Designing an antibody against ribosomal protein S7

The target is 40S ribosomal protein S7 from Chromadorea, a component of the small ribosomal subunit, and the sequence used may cover just one domain. The site lies mostly on loops, with some helix and strand, and mixes nonpolar and charged side chains. The binder is an antibody Fv, numbered sequentially along each chain. Every structure and binding effect described here is predicted by computation, not measured.

Target sequence: MADTAKIIKPGGKAPDDLEKQVSSALADLEATSDIKAQLRELFFVGAKEVEIANKKSILIYVPVPQLKQYQKVQARLVRELEKKFSGKHVVFIARRRILPKPKRGKNRKPEKQKRPRR

Starting design: VH: QVQLVQSGGGVVQPRRSLRLSCAASGFTFSDYAMHWVRQAPGKGLEWVAVIFGDGDRKYYADSVKGRFTVSRDNSKNTLYLQMNSLRAEDTSVYYCARGKRLYDDEYGFMFQLDTWGQGTLVTVSS VL: QPVLTQPPSASGSPGQRVTISCSGSSSSDDYYSVNWYQQLPGTAPKLLIYSNNNRPSGVPDRFSGSKSGTSASLAISGLQSEDEAVYYCAASDSTSPSRLVFGGGTKLTVL

Structure prediction before any mutation:
């Protein structure tokens, strides 16, 4: 319940264990901090652990439309989350809108089809 | 089948209190956010409040904040709206509704009120 | 949250096509979807269209929706007398995804 309060997965998929941990940490910070009002409507849409240059990082994907709101609190969120996930970097990344590909047979120009921007 | 049955409306004097109830059946109540929406006579719909499945996360319209409290009892599958300090402008039919919030990469945040109760009239009159 | 503006009324004859607009006030944030609700006289609202253009089970395919930018539209083709109702658009933008707003409603009269 509380461990999924801050995540909304695309397609209604269930959060994995890392995503539940991130959601729980954000919910705890919201409940106990002086920035509660700034966090109440902020959500993330996914998280994953990656390794870059022998250092583990947690990538937290946020909705593009919430970027400006996140920027106001991002430094604090990174500090608090890095305490929770010691030994790992925390990086907030905008999740880009995936544009639909043009369909064949719909006024499409007869040029090579490009991959949609991610 | 999914059903929301409301009770608790009536006529009440200004500055008094009233509690509305909404009994849910046919679904796992605790999995859904629940909403209150009201409609003054001859007017449009106005969103009032939401409470999420955990019973802790609550959001209110500015017009009712500080006067109304939404709550739920998941063991009884029941949603409540406690209305305090009632005013004439609170006169409305009050609907409960089951909510769903989704996110899509293409369309962004999506929500829907997919099931509604039958409504209950609250009249605030001297 | 956007302010959603609808015309207060619309009308059409049986068999005609009518459209109902819903214009959002936000100029920089159109990354939200619009739902439509039908309220028949004396009844509770009913979800008619979700996510801009999807129909729940049981809604006839003569109802359709679209959205471009902050401009959304509900279209009703093959208009029938039972379509006489008030139609509301609703949305929740990305800055306040836990809250929602309704448009003012459009009363559709079938002549």
């Amino acid at each position: 319940m509380a461990d999924t309060a801050k995540i909304i997965k695309p397609g209604g998929k269930a959060p994995d264990d890392l995503e539940k941990q991130v959601s729980s940490a954000l919910a705890d910070l919201e409940a106990t901090s002086d920035i509660k009002a700034q966090l109440r409507e902020l959500f993330f849409v996914g998280a994953k652990e990656v390794e870059i240059a022998n250092k583990k990082s947690i990538l937290i994907y946020v909705p593009v439309p919430q970027l400006k709101q996140y920027q106001k609190v991002q430094a604090r969120l990174v500090r608090e989350l890095e305490k929770k996930f010691s030994g790992k970097h925390v990086v907030f990344i905008a999740r880009r809108r995936i544009l639909p590909k043009p369909k064949r047979g719909k006024n499409r120009k007869p040029e090579k089809q490009k991959r949609p921007r991610r | 089948q999914v059903q929301l049955v409301q009770s608790g409306g009536g006529v009440v004097q200004p500055r008094r209190s009233l509690r509305l109830s909404c009994a849910a059946s046919g679904f796992t109540f605790s999995d859904y956010a629940m909403h209150w929406v009201r409609q003054a006579p001859g007017k449009g719909l106005e969103w009032v409040a939401v409470i999420f499945g955990d019973g802790d996360r609550k959001y209110y319209a500015d017009s009712v904040k500080g006067r109304f409290t939404v709550s739920r009892d998941n063991s009884k599958n029941t949603l409540y709206l406690q209305m305090n300090s009632l005013r004439a402008e609170d006169t409305s039919v009050y609907y409960c509704a089951r909510g769903k919030r989704l996110y899509d990469d293409e369309y962004g945040f999506m929500f829907q009120l997919d099931t509604w109760g039958q409504g209950t009239l609250v009249t605030v009159s001297s | 949250q956007p302010v959603l503006t609808q015309p207060p009324s619309a009308s059409g004859s049986p068999g005609q096509r009518v459209t109902i607009s819903c214009s959002g006030s936000s100029s920089s944030d159109d990354y939200y979807s619009v739902n439509w609700y039908q309220q028949l006289p004396g009844t509770a609202p009913k979800l008619l269209i979700y996510s801009n253009n999807n129909r729940p089970s049981g809604v006839p395919d003569r109802f359709s929706g679209s959205k471009s930018g902050t401009s959304a539209s509900l279209a009703i083709s093959g208009l029938q007398s039972e379509d006489e109702a008030v139609y509301y658009c609703a949305a929740s933008d990305s800055t306040s995804p836990s809250r929602l707003v309704f448009g003012g409603g459009t009363k559709l009269t079938v002549l």

Each mutant is built on the current lead, initially the starting design, and compared with it.

What does light-chain Y31W/R99I do? Computed binding goes down. In CDR-L1, tryptophan keeps tyrosine's packing against target P65 and R97 and adds V64. In CDR-L3, isoleucine gives up arginine's faint contact with target E41. Losing a positive charge near that acid may matter, but the contacts offer no clear explanation.

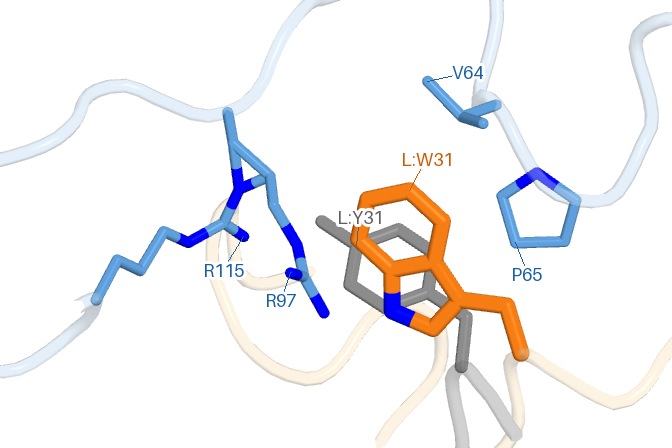
Light-chain Y31W near target V64, P65, R97 and R115, with the old side chain gray, the new one orange and target residues blue. Only one of the repeated predictions is pictured each time, with dashes for its possible hydrogen bonds; the discussion ignores those that don't recur across predictions.

How about light-chain Y31W/P97H/R99K? This mutant ranks far lower, and no reliable bound structure emerges. Light-chain P97 normally rests against target E41 and F43, so replacing its rigid ring may unsettle CDR-L3, though the other mutations could contribute.

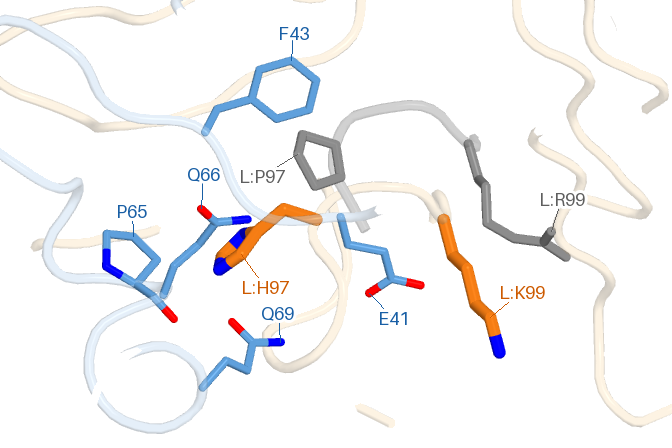
Light-chain P97H/R99K near target E41, F43 and Q66.

What happens with heavy-chain Y107N/F111W? Computed binding goes up sharply, and this becomes the current lead. Neither CDR-H3 position touches the target consistently before or after, so contacts do not explain the gain. An effect on loop shape is possible.

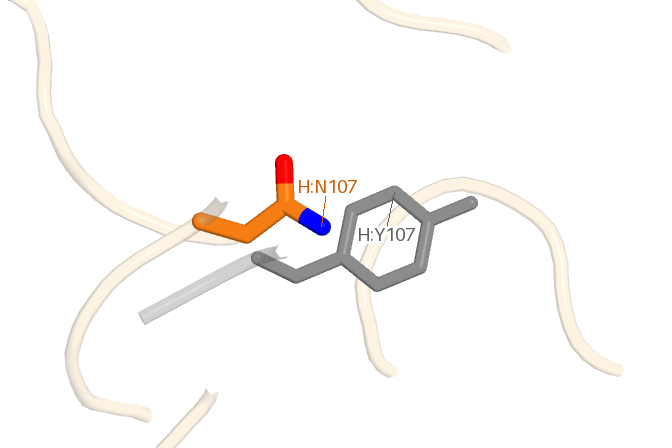
Heavy-chain Y107N, with no target residue close enough to draw.

Where does light-chain Y31D/Y32S land? It ranks lower. Y31 lay against target P65 and Y32 grazed target R118, while neither replacement holds a contact. Small polar side chains probably cover proline less well than an aromatic ring does.

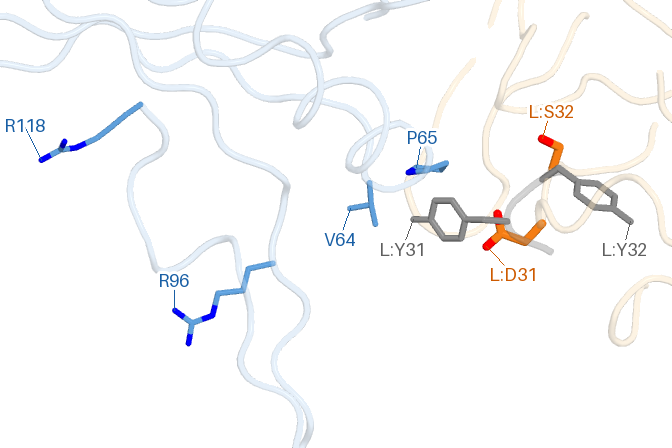
Light-chain Y31D/Y32S near target V64, P65 and R118.

What comes of heavy-chain F52L/Y103I with light-chain D93G? The combination is predicted to be advantageous and becomes the current lead. Heavy-chain I103 keeps the nonpolar contacts with target I8, V45 and P63 and adds P10, while the other mutated positions make no lasting contact. Heavy-chain D104 gains a backbone hydrogen bond to target R95, and heavy-chain E106 and N107 settle against target R97 and P63. Heavy-chain D105 loses its packing on target R95, as does light-chain Y31 on target P65. CDR-H3 may sit better overall, but no single mutation can take the credit.

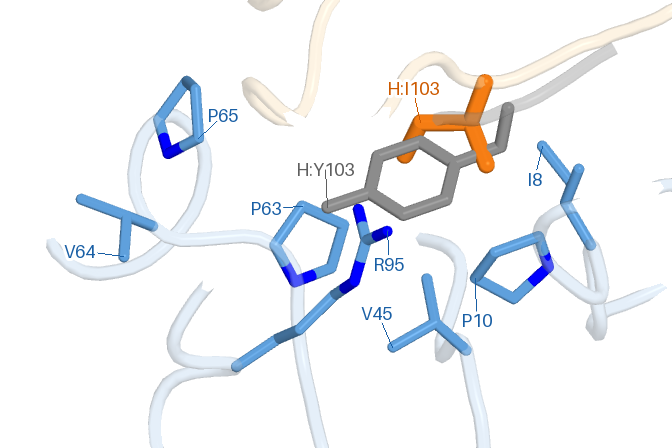
Heavy-chain Y103I near target I8, P10, V45 and P63.

How does heavy-chain R57M/F109R with light-chain Y31R fare? It is expected to be a much weaker binder, with no dependable placement on the target. Methionine cannot make heavy-chain R57's salt bridge to target E30. Arginine puts a charge where heavy-chain F109 nestled among target I8, F43, P63 and Q66, plausibly a poor match for that mostly nonpolar patch. Light-chain Y31 was only brushing target P65.

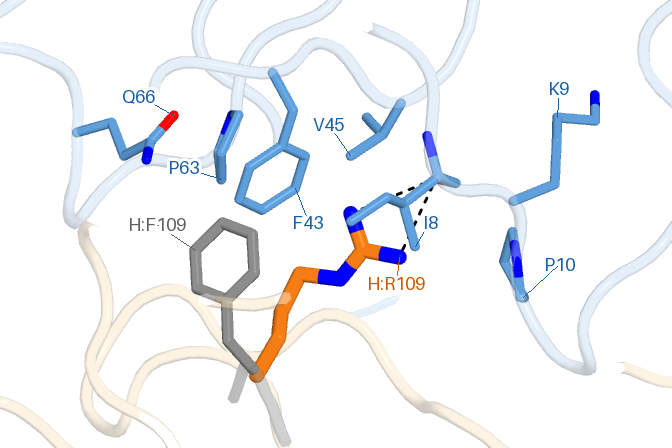
Heavy-chain F109R near target I8, F43, P63 and Q66.

And heavy-chain D104Y/F109Y? Computed binding falls steeply, and the model cannot settle on a complex. D104 had a backbone hydrogen bond to target R95, which a bulky replacement might disturb. Tyrosine at 109 adds only a hydroxyl, but the patch around target I8 and F43 may not accommodate it.

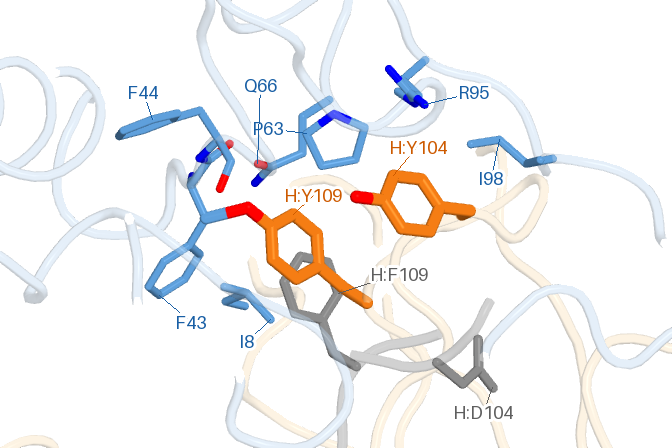
Heavy-chain F109Y/D104Y near target I8, F43, P63 and R95.

What follows from heavy-chain R101W/I103Q? The pair is predicted to be severely damaging, leaving the binding arrangement uncertain. R101 lay along target I8 and F43, and I103 covered the neighboring nonpolar surface. Tryptophan may be too broad for the first spot, or glutamine too polar for the second.

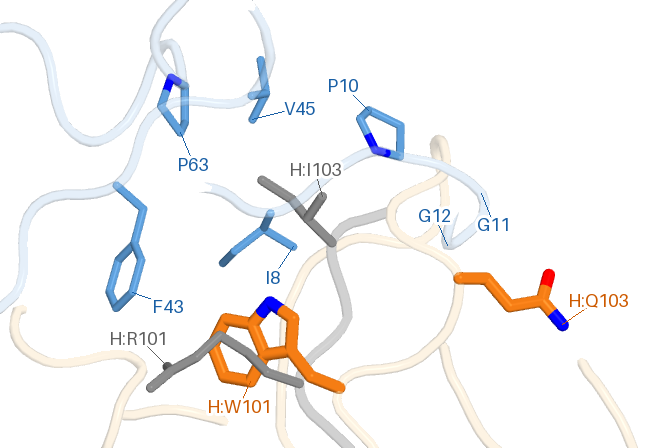
Heavy-chain I103Q/R101W laid onto the earlier design's pose, near target I8, P10, F43 and V45.

What is the effect of heavy-chain Y59W with light-chain S94Q? The mutant ranks lower. In CDR-H2, tryptophan still lies against target R40 and E41, but trades a hydrogen bond to R40's backbone for one to E41. Light-chain Q94 stays on target P65 yet loses serine's backbone hydrogen bond to Q66. The original bonds may position these loops better.

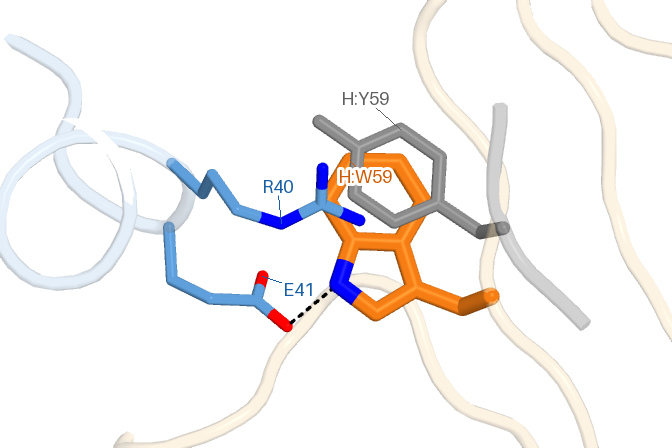
Heavy-chain Y59W near target R40 and E41.

How does heavy-chain R57E/L102Y compare? Computed binding goes down. The salt bridge from position 57 to target E30 gives way to two neighboring negative charges. Position 102 moves from skimming target I8 to resting on G11, which apparently does not offset the likely repulsion.

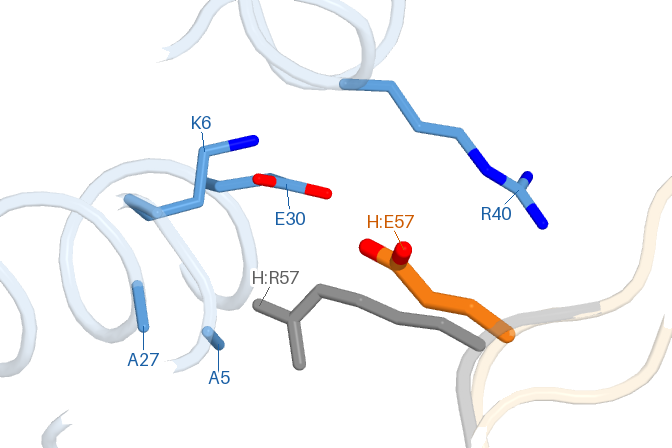
Heavy-chain R57E near target K6, E30 and R40.

What about heavy-chain I103Y/F109I? This is expected to be a weaker binder. The restored tyrosine touches the same target residues as I103, while I109 keeps target I8, F43 and P63 but misses Q66. Heavy-chain D104, E106 and N107 also lose their respective links to target R95, R97 and P63, suggesting that these positions influence how the whole loop sits.

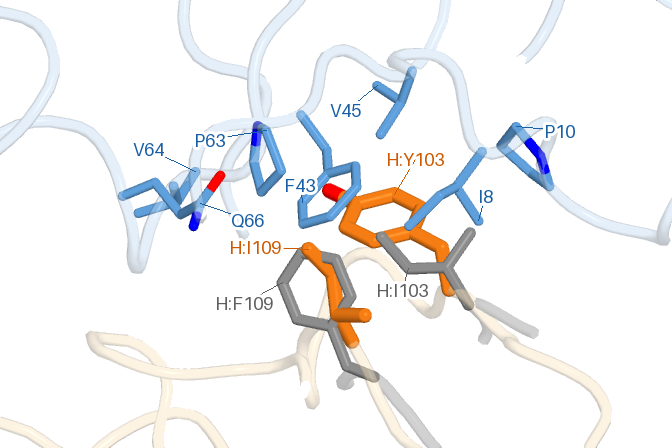
Heavy-chain I103Y/F109I near target I8, P10, F43, P63 and Q66.

What results from heavy-chain D56R with light-chain S96R? The mutant ranks higher and becomes the current lead. Heavy-chain position 56, previously out of contact, forms a salt bridge with target D3. Heavy-chain R57 also pairs with D3 and lies against target A5, although heavy-chain D54 now sits near D3's like charge. Light-chain R96 packs against target E41, which serine only grazed. Both arginines meet acids, so either or both may help.

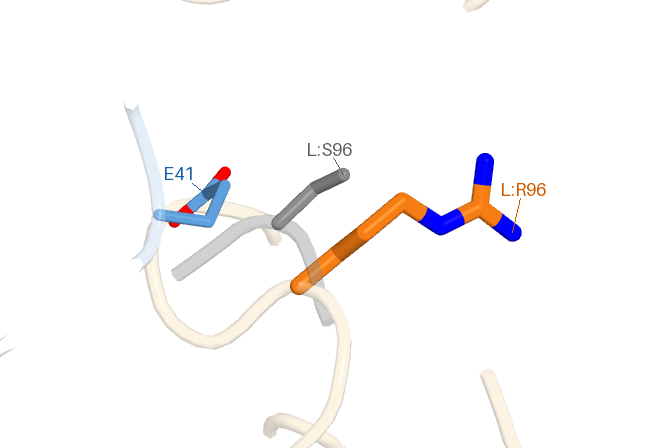
Light-chain S96R near target E41.

How does heavy-chain R101Y/L102F/F109Y perform? It ranks far lower and yields no trustworthy complex. R101 and F109 both leaned on target I8 and F43, while L102 hardly reached I8. Three altered side chains, all now aromatic, may crowd that surface.

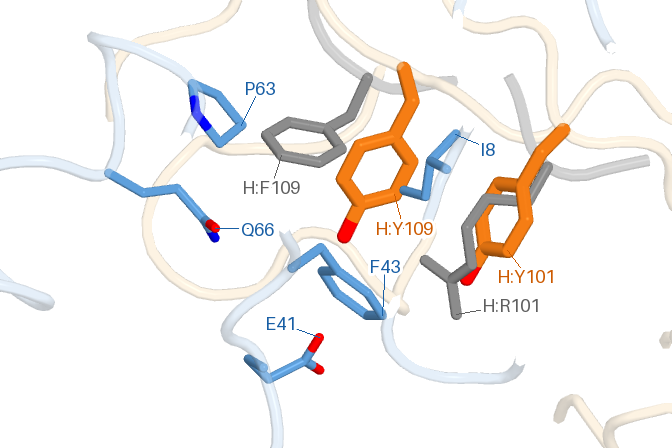
Heavy-chain F109Y/R101Y laid onto the earlier design's pose, near target I8, F43, P63 and Q66.

Where does light-chain Y31E/S94W rank? Much lower. Glutamate keeps target P65 but loses R115. Tryptophan spreads over target P63, P65 and Q66, with its backbone hydrogen bond now going to Q69 instead of Q66. The antibody shifts, and heavy-chain R56 and R57 lose their salt bridges to target D3. Extra local packing seems to cost contacts elsewhere.

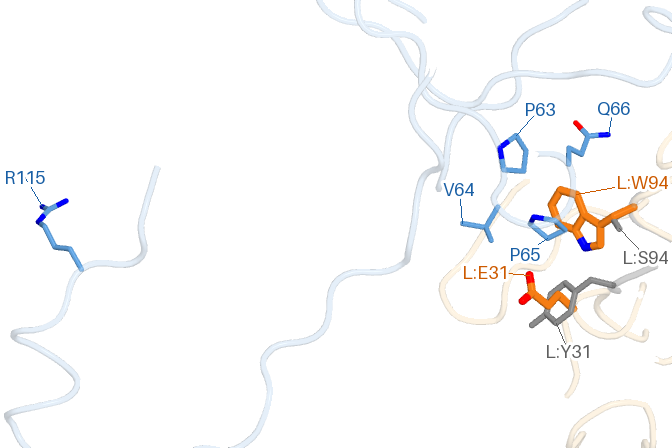
Light-chain S94W/Y31E near target P63, P65, Q66 and R115.

What does heavy-chain L52H with light-chain T95D bring? The pair is predicted to be damaging. Histidine loses leucine's marginal contact with target A5, and aspartate, like threonine, only skirts target E41 and Q69. These small differences explain little, though an added acid near E41 may be unwelcome.

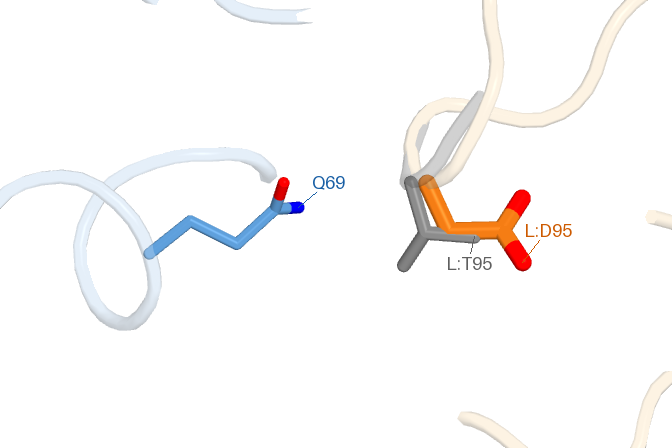
Light-chain T95D near target Q69.

What happens with heavy-chain E106Q and light-chain D29Q/Y31W? Computed binding drops. Neutral glutamines remove the salt bridges from heavy-chain E106 to target R97 and from light-chain D29 to target K68. Light-chain W31 loses hold of target P65 and R115, though light-chain Y32 moves onto P65. Lost charge pairing is a plausible cause.

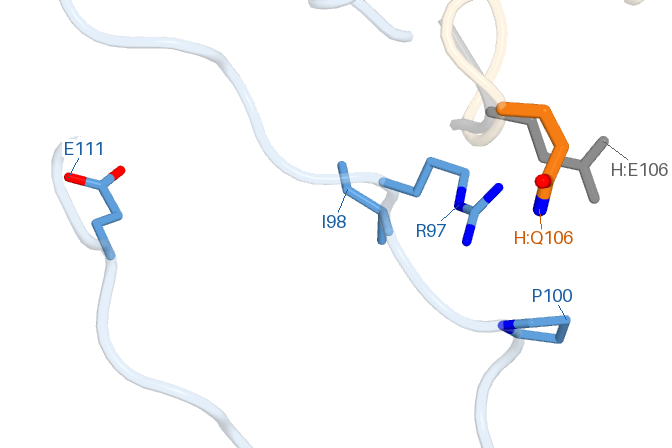
Heavy-chain E106Q near target R97 and I98.

And how does heavy-chain E106P/F109L turn out? It is expected to be a far weaker binder. Proline still touches target R97 but cannot form the salt bridge, and leucine keeps target P63 and Q66 while losing I8 and F43. The antibody repositions, gaining a hydrogen bond from light-chain S94 to target P65's backbone but losing the salt bridges to target D3. Changes in CDR-H3 thus appear to reach CDR-H2.

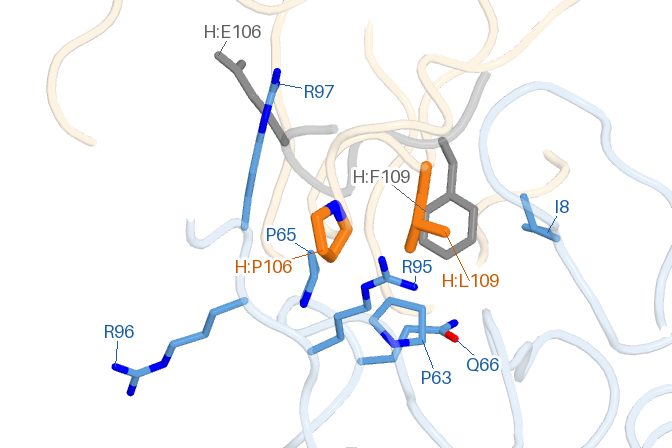
Heavy-chain F109L/E106P near target I8, P63, Q66 and R97.

The best design overall carries heavy-chain F52L/D56R/Y103I/Y107N/F111W and light-chain D93G/S96R. It ranks far higher than the start, and its interface is modelled with confidence.

Final design: VH: QVQLVQSGGGVVQPRRSLRLSCAASGFTFSDYAMHWVRQAPGKGLEWVAVILGDGRRKYYADSVKGRFTVSRDNSKNTLYLQMNSLRAEDTSVYYCARGKRLIDDENGFMWQLDTWGQGTLVTVSS VL: QPVLTQPPSASGSPGQRVTISCSGSSSSDDYYSVNWYQQLPGTAPKLLIYSNNNRPSGVPDRFSGSKSGTSASLAISGLQSEDEAVYYCAASGSTRPSRLVFGGGTKLTVL

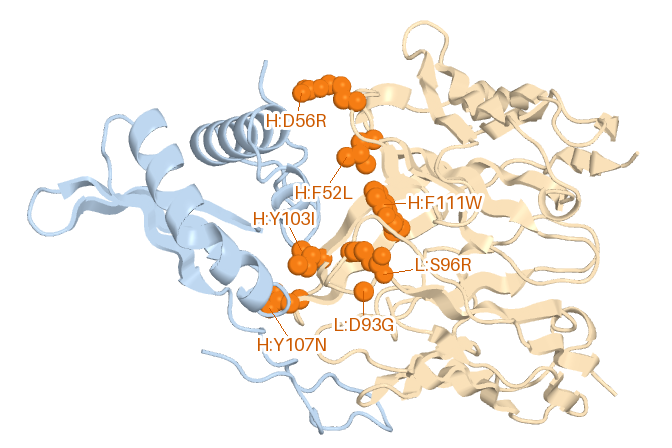
The whole final complex, with the target pale blue, the binder pale orange and side chains that differ from the start as orange spheres.

So what does this target want? Since mutations always came in groups, each preference is an inference. The predictions favor covering target I8, P10, F43, V45 and P63 with heavy-chain I103, F109 and the long side chain of R101. Every mutant replacing F109 ranks lower, as does every one replacing light-chain Y31 beside target P65.

Around that center, they favor complementary charges: heavy-chain R56 and R57 at target D3, R57 also at target E30, heavy-chain D105 and E106 at target R95 and R97, and light-chain R96 and D29 at target E41 and K68. Hydrogen bonds complete the fit, from heavy-chain Y59 to target R40, light-chain S94 to target Q66 and light-chain S98 to target E41. Heavy-chain N107, which in the final model bonds to target R95, is worth keeping together with W111.

The predictions disfavor polar groups on the nonpolar patch, neutralized or reversed salt bridges, replacement of light-chain P97, and bulky side chains at heavy-chain 101 or light-chain 94.